Reading binder mutations at the surface of a DinB-like protein

How does a small helical protein grip a surface crowded with both acidic and basic side chains, when water competes for every polar contact? That is the problem posed by this site on a DinB-like domain-containing protein from the Terrabacteria group. All structures and effects described here come from a structural model, so they are plausible predictions that no measurement has verified.

Target sequence: MTVDDLQTLVTDYNRGVAEVDSVIAAVPAALMDASIDGEWSPRMVIHHLADSETNSYVRLRRLLAEESGTTIQGYDEARWAKAPELGYESAPIEESLAVFRAVRAASSAVLARLSLEDFSRRGVHTDSGDYSLQDWLRIYAAHALEHADQIRRAATN

Starting binder, 64 residues: GIEDFPPEAQERLERFARESDALLKAGKPLEAYDLYEEFMKEAESPEERFALMKIASEVRKAFI

This is the structural model for those sequences.
Amino acid sequence: MTVDDLQTLVTDYNRGVAEVDSVIAAVPAALMDASIDGEWSPRMVIHHLADSETNSYVRLRRLLAEESGTTIQGYDEARWAKAPELGYESAPIEESLAVFRAVRAASSAVLARLSLEDFSRRGVHTDSGDYSLQDWLRIYAAHALEHADQIRRAATN
Amino acid sequence: GIEDFPPEAQERLERFARESDALLKAGKPLEAYDLYEEFMKEAESPEERFALMKIASEVRKAFI
């Protein structure tokens, strides 16, 4: 990974909150719960963003503070979305948005303190195996932007 | 569906689906993710990128 690649990924990571906020502001109230062919509604995507981001929070800190080869626990995002107690289908979005924004802000501050060498730190993901901080950044820099596009698409149909 | 895309986009989407599935079955999820990123860069529309994201659900799950 080059310095330029790193800067691009960090830029994408840091603009994720603004992109999510922008698309949510554009969702008509009638489409917040729209679902086609079993796809997640905008509401469900927003709750998923909070849960995914919370997992990312712990992963980042494990990769930086723990020994090489630390366990990066995977989870079943679809199963979480179906758990009634987690409220994906009906809960207000505000608490999930607050979690998403707070985690991004905290993790953005951590990223700003890192050098290129830190991105070679690695753990072992329970499903994919070898998992570096570079892999973490690639995934989470894209994640919010991809879900913002998912919300935008649902809000136009 | 994929059939709604121009022929060149259909070819990209079908090739990604086939090749990423083969990499996952070979136990190479990081290579499948590398492939996903390459196809996302080559995608010519937001609609194509969304289709790639949907096809990549199993690839992305390996890192969730």

Each candidate is compared with the parent sequence, meaning the best design so far. Mutations are always in the binder.

1. Binder M40, in helix 2, only grazes target E146. Characterise the predicted binding outcome of M40K. Result: Essentially unchanged, and the parent stays. K40 forms a salt bridge with E146, while binder I64 loses a backbone hydrogen bond to target R59. The new ion pair may only repay the cost of shedding water.

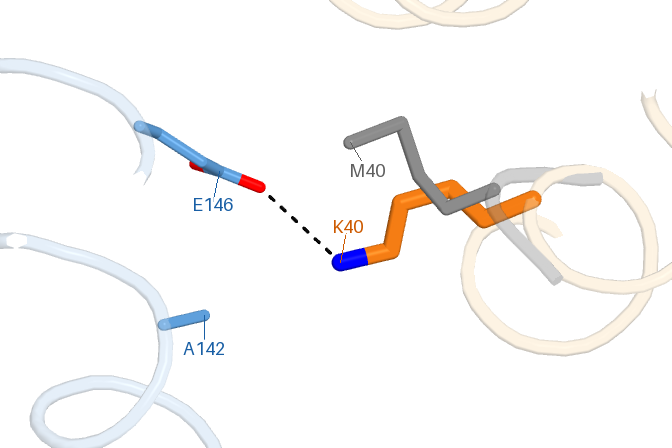
M40K beside target A142 and E146, with the old side chain gray, the new one orange and target residues blue. The close-ups each come from a single predicted structure, whose polar contacts are dashed; some don't hold up in repeat predictions, and the text doesn't count them.

2. Binder F50, in helix 3, rests against target Q150 and R153. Does F50Y reduce the predicted affinity? Result: No, it seems steady, and the parent stays. Y50 keeps the R153 contact but loses Q150. The added hydroxyl finds no partner, so it probably contributes little.

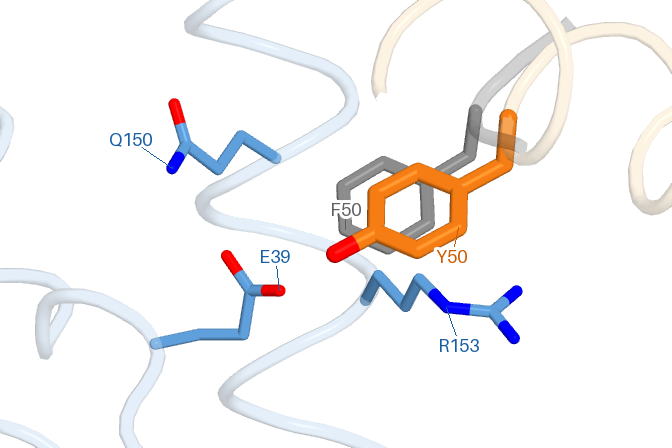
F50Y with target E39, Q150 and R153.

3. Binder R60, in helix 3, forms a salt bridge with target E146. Should I expect R60N to leave binding intact, or change it? Result: Change it, much for the worse in the model, so it is dropped. The binder can no longer be placed reliably. Asparagine is short and neutral, and presumably cannot replace arginine's reach or charge.

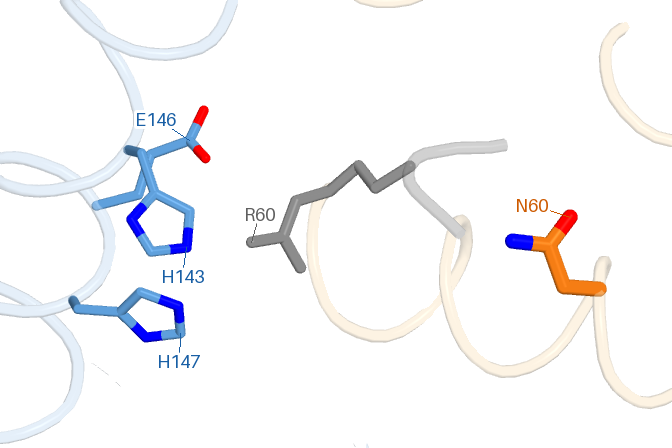
R60N, laid onto the parent's pose, with target H143, E146 and H147.

4. The parent sequence still pairs its R60 with target E146. Characterise the predicted binding outcome of R60L. Result: Impaired, and R60 stays. Again no dependable binding arrangement emerges. Nonpolar bulk appears to be a poor substitute for a long, charged side chain in this polar neighbourhood.

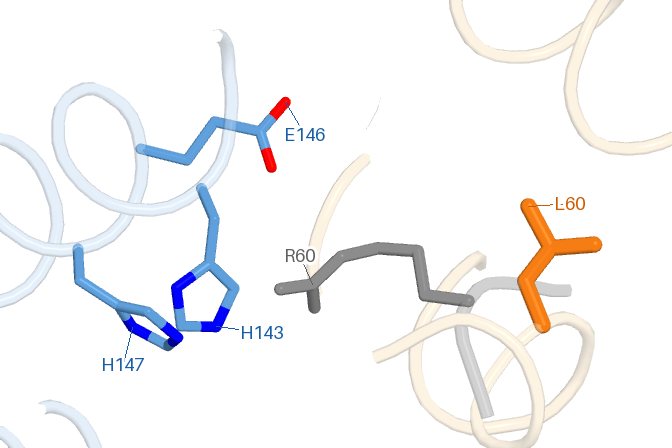
R60L with target H143, E146 and H147.

5. Binder L30, in helix 2, brushes target D130 and D135, while binder R60 pairs with target E146. Does L30Y with R60A reduce the predicted affinity? Result: Yes, it seems to fall sharply, and neither is kept. The binder's placement becomes uncertain. Losing arginine could suffice, given the previous two candidates, but the tyrosine's share cannot be separated.

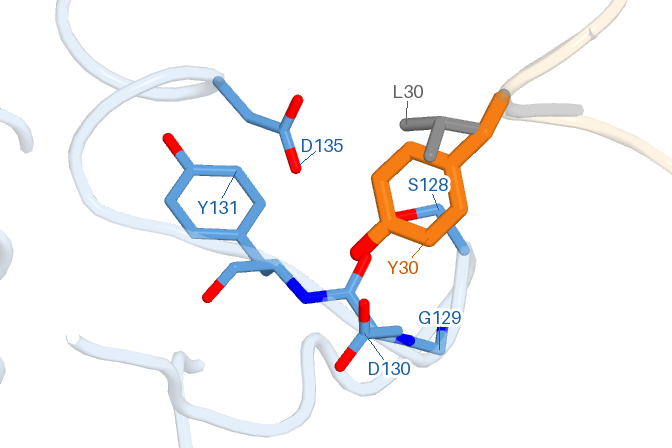
L30Y, from the double mutant laid onto the parent's pose, with target S128, Y131 and D135.

6. Binder F50 lays its ring against target Q150 and R153. Should I expect F50L to leave binding intact, or change it? Result: Leave it intact, the model suggests, and the parent stays. L50 retains both neighbours and adds target D149, so an aromatic ring seems unnecessary here.

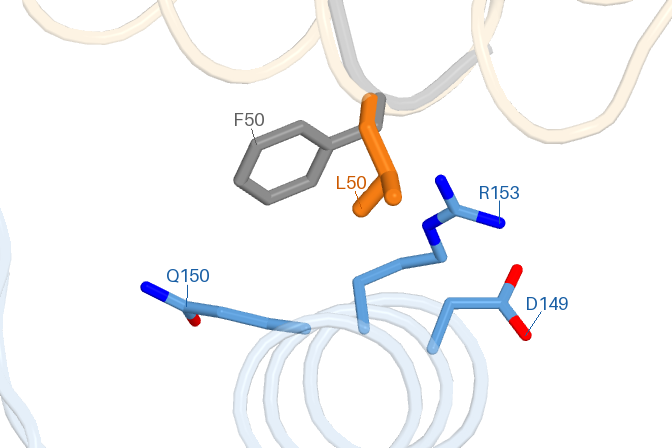
F50L with target D149, Q150 and R153.

7. Binder M53, in helix 3, lies against target E146 and Q150. Characterise the predicted binding outcome of M53K. Result: Severely impaired, so it is discarded. The model finds no trustworthy fit. Despite the nearby glutamate, this position may be too enclosed for a charge that would otherwise be surrounded by water.

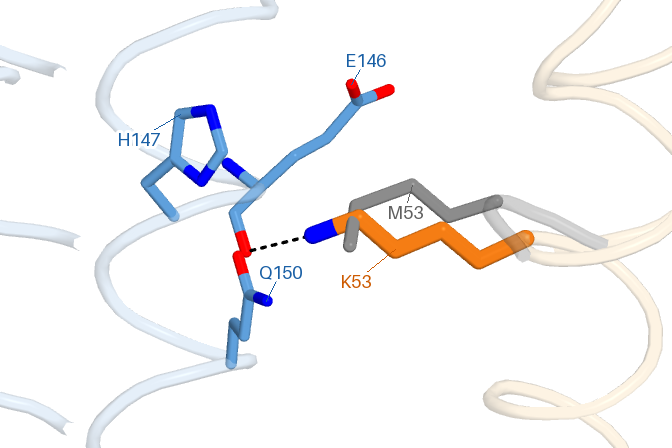
M53K with target E146, H147 and Q150.

8. Binder F50 again starts against target Q150 and R153. Does F50V reduce the predicted affinity? Result: No, it seems steady, and the parent stays. V50 touches target D149 and R153. Binder M40 settles against target E146, binder R49 pairs with target D149, and binder R60 switches from target E146 to E77. These adjustments may offset the smaller side chain.

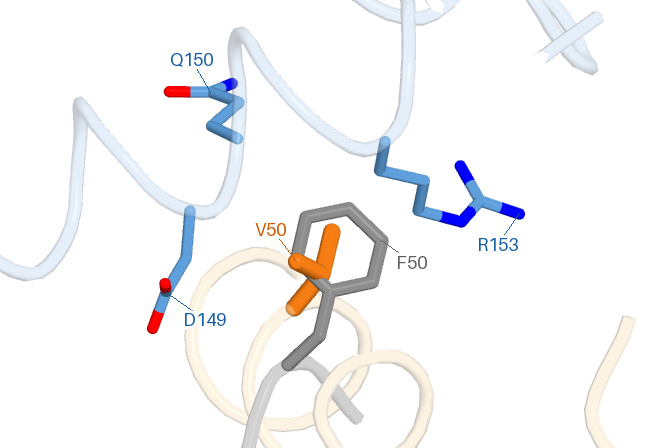
F50V with target D149, Q150 and R153.

9. The binder's last residue, I64, lies against target Y75 and E77, and its backbone hydrogen-bonds to target R59, H125 and Y75. Should I expect I64N to leave binding intact, or change it? Result: Change it, much for the better by prediction, giving a new parent sequence. N64 loses the Y75 backbone bond but keeps the other contacts and adds a hydrogen bond to E77. Binder F63 also gains a backbone bond to H125. An amide probably suits this acidic neighbour better than hydrocarbon does.

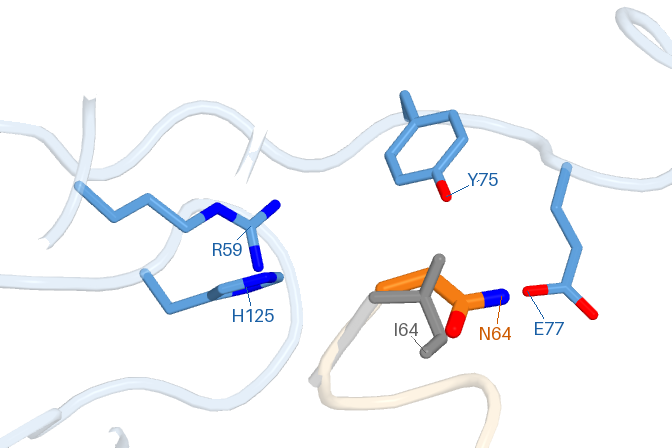
I64N with target R59, Y75, E77 and H125.

10. In the new parent, binder L30 sits against target D135. Characterise the predicted binding outcome of L30V. Result: Impaired, and L30 stays. V30 loses D135 and only skims target D130. Shorter reach may be responsible, as may valine's branching near the backbone, which helices accommodate poorly.

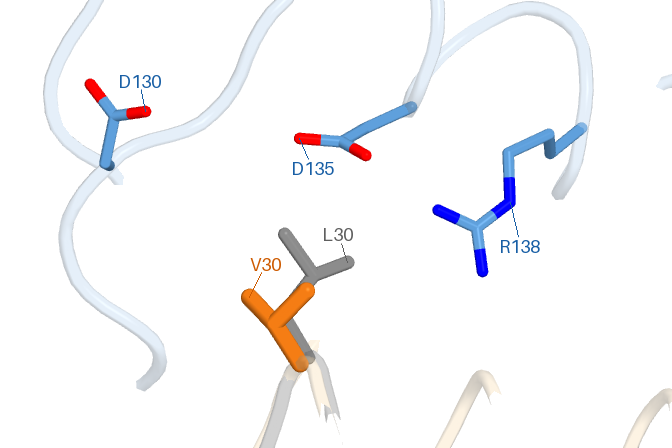
L30V with target D130, D135 and R138.

11. Binder L30 contacts target D135, and binder A62, in helix 3, lightly brushes target H125, D127 and S128. Does L30G with A62Y reduce the predicted affinity? Result: No, it seems steady, and neither is kept. G30 has no lasting contact, while the Y62 backbone hydrogen-bonds to H125 and S128. Binder N64 gains the backbone bond to target Y75, and binder R60 loses its bridge to target E146. Gains may cancel losses, but neither mutation is tested alone.

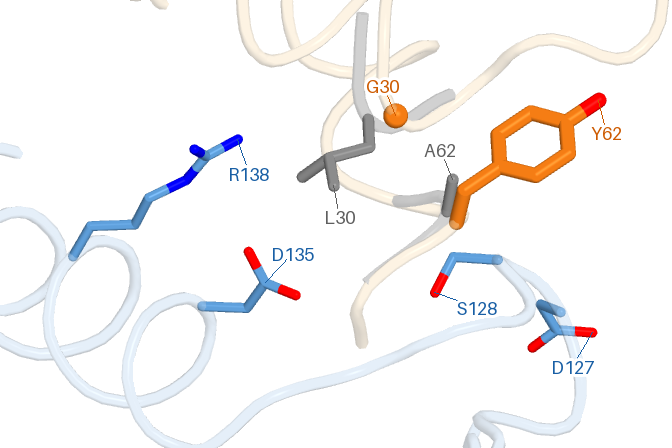
L30G and A62Y with target D127, S128, D135 and R138.

12. Binder K54, in helix 3, leans on target E39 and forms a salt bridge with it. Should I expect K54T to leave binding intact, or change it? Result: Leave it intact, according to the model, and the parent stays. T54 has no lasting target contact, while binder Y36 settles against target E146. The lost bridge, made to a target loop, probably contributes little.

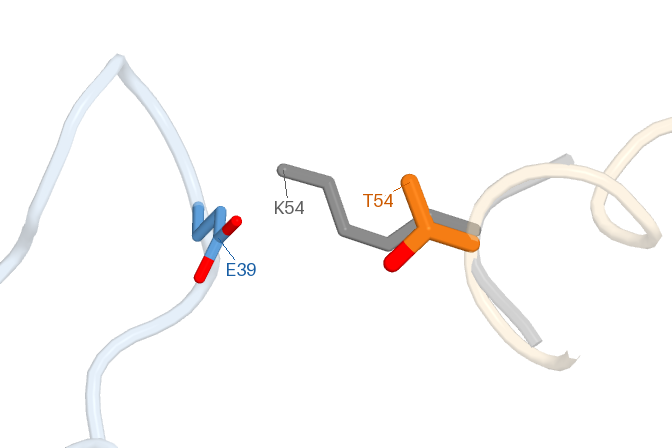
K54T with target E39.

13. Binder E58, in helix 3, has no lasting target contact, and binder A62 grazes target H125, D127 and S128. Characterise the predicted binding outcome of E58P with A62K. Result: Improved, and both enter the parent sequence. P58 stays clear of the target, while the K62 backbone hydrogen-bonds to H125 and S128. Proline might reshape the helix end, but neither mutation can be credited alone. Y62 makes the same bonds in candidate 11 without a net gain, so the contacts do not fully explain this.

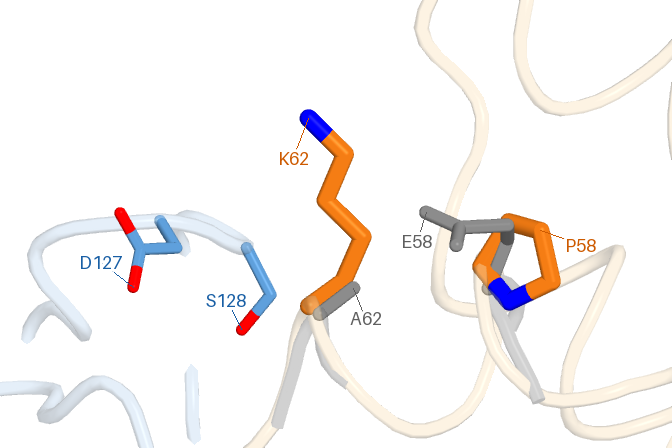
E58P and A62K with target D127 and S128.

14. Binder M53 now makes only glancing contact with target E146 and Q150. Does M53F reduce the predicted affinity? Result: No, it seems to increase, and F53 is carried forward. The ring presses against both residues, plausibly filling space without the charge that lysine brings. Binder P46 gains a backbone bond to target R153, and binder N64 one to target Y75, although binder K62 loses its hydrogen bonds.

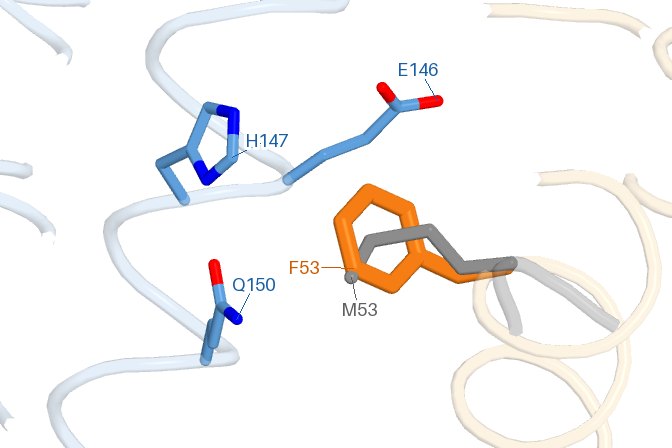
M53F with target E146, H147 and Q150.

15. Binder N64 lies against target Y75 and E77, hydrogen-bonds to E77, and makes backbone bonds to target R59, H125 and Y75. Should I expect N64P to leave binding intact, or change it? Result: Change it, much for the worse in the model, so N64 stays. P64 keeps the close contacts and the R59 and H125 bonds, but loses the hydrogen bonds to E77 and Y75. Proline has neither a side-chain amide nor a backbone NH to donate, which likely explains the drop.

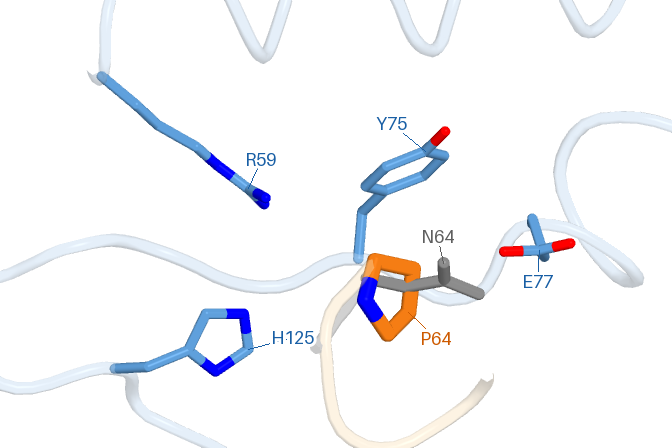
N64P with target R59, Y75, E77 and H125.

16. Binder Y33, in helix 2, covers target I139. Characterise the predicted binding outcome of Y33E. Result: Severely impaired, and Y33 stays. The binder has no convincing placement. Glutamate presumably puts a charge against one of the site's few nonpolar side chains, a cost that nearby target R138 does not repay.

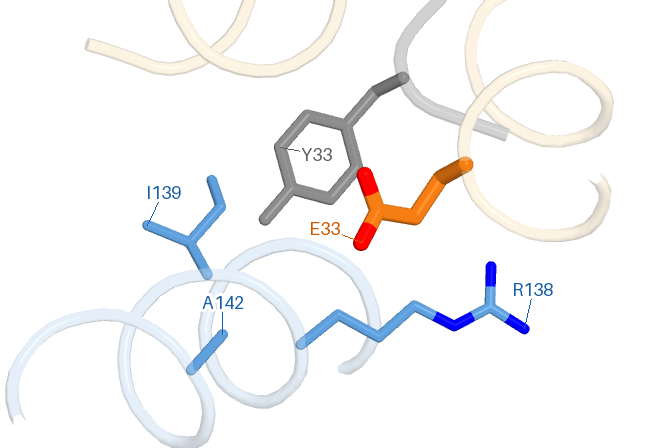
Y33E with target R138, I139 and A142.

The best design is candidate 14, which carries M53F, E58P, A62K and I64N. It is predicted to bind far better than the start, and its interface is modelled with confidence.

Final sequence: GIEDFPPEAQERLERFARESDALLKAGKPLEAYDLYEEFMKEAESPEERFALFKIASPVRKKFN

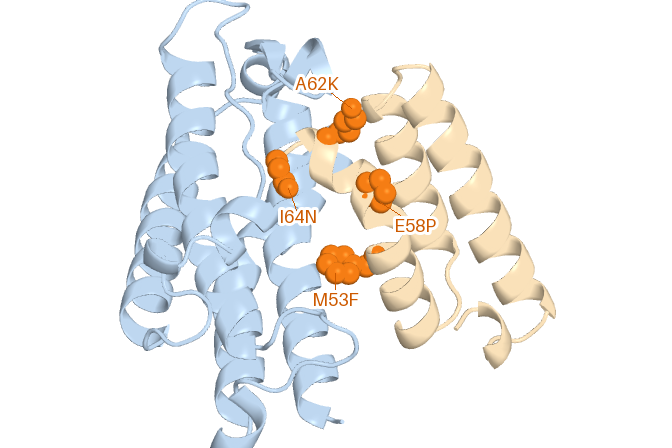
The final complex, with the target pale blue, the binder pale orange and side chains that differ from the start as orange spheres.

For this target, the predictions favor aromatic cover: binder Y33 over target I139, and binder F53 against target E146 and Q150. At the binder's tip, they favor N64, which hydrogen-bonds to target E77 while its backbone engages target R59, Y75 and H125. Binder L30 fares better than valine, and P58 with K62 is supported only as a pair. Binder R60 is worth keeping, although its bridge to target E146 comes and goes and is absent from the final model.

The modelled interface also includes binder F63 against target S128, Y131 and I139, binder Y36 bonded to target E146, and binder D34 and E37 paired with target R138, none of them tested by mutation. Binder positions 40, 50 and 54 tolerate the changes tried. The predictions argue against glutamate at binder position 33, lysine at 53, shorter neutral residues at 60 and proline at 64.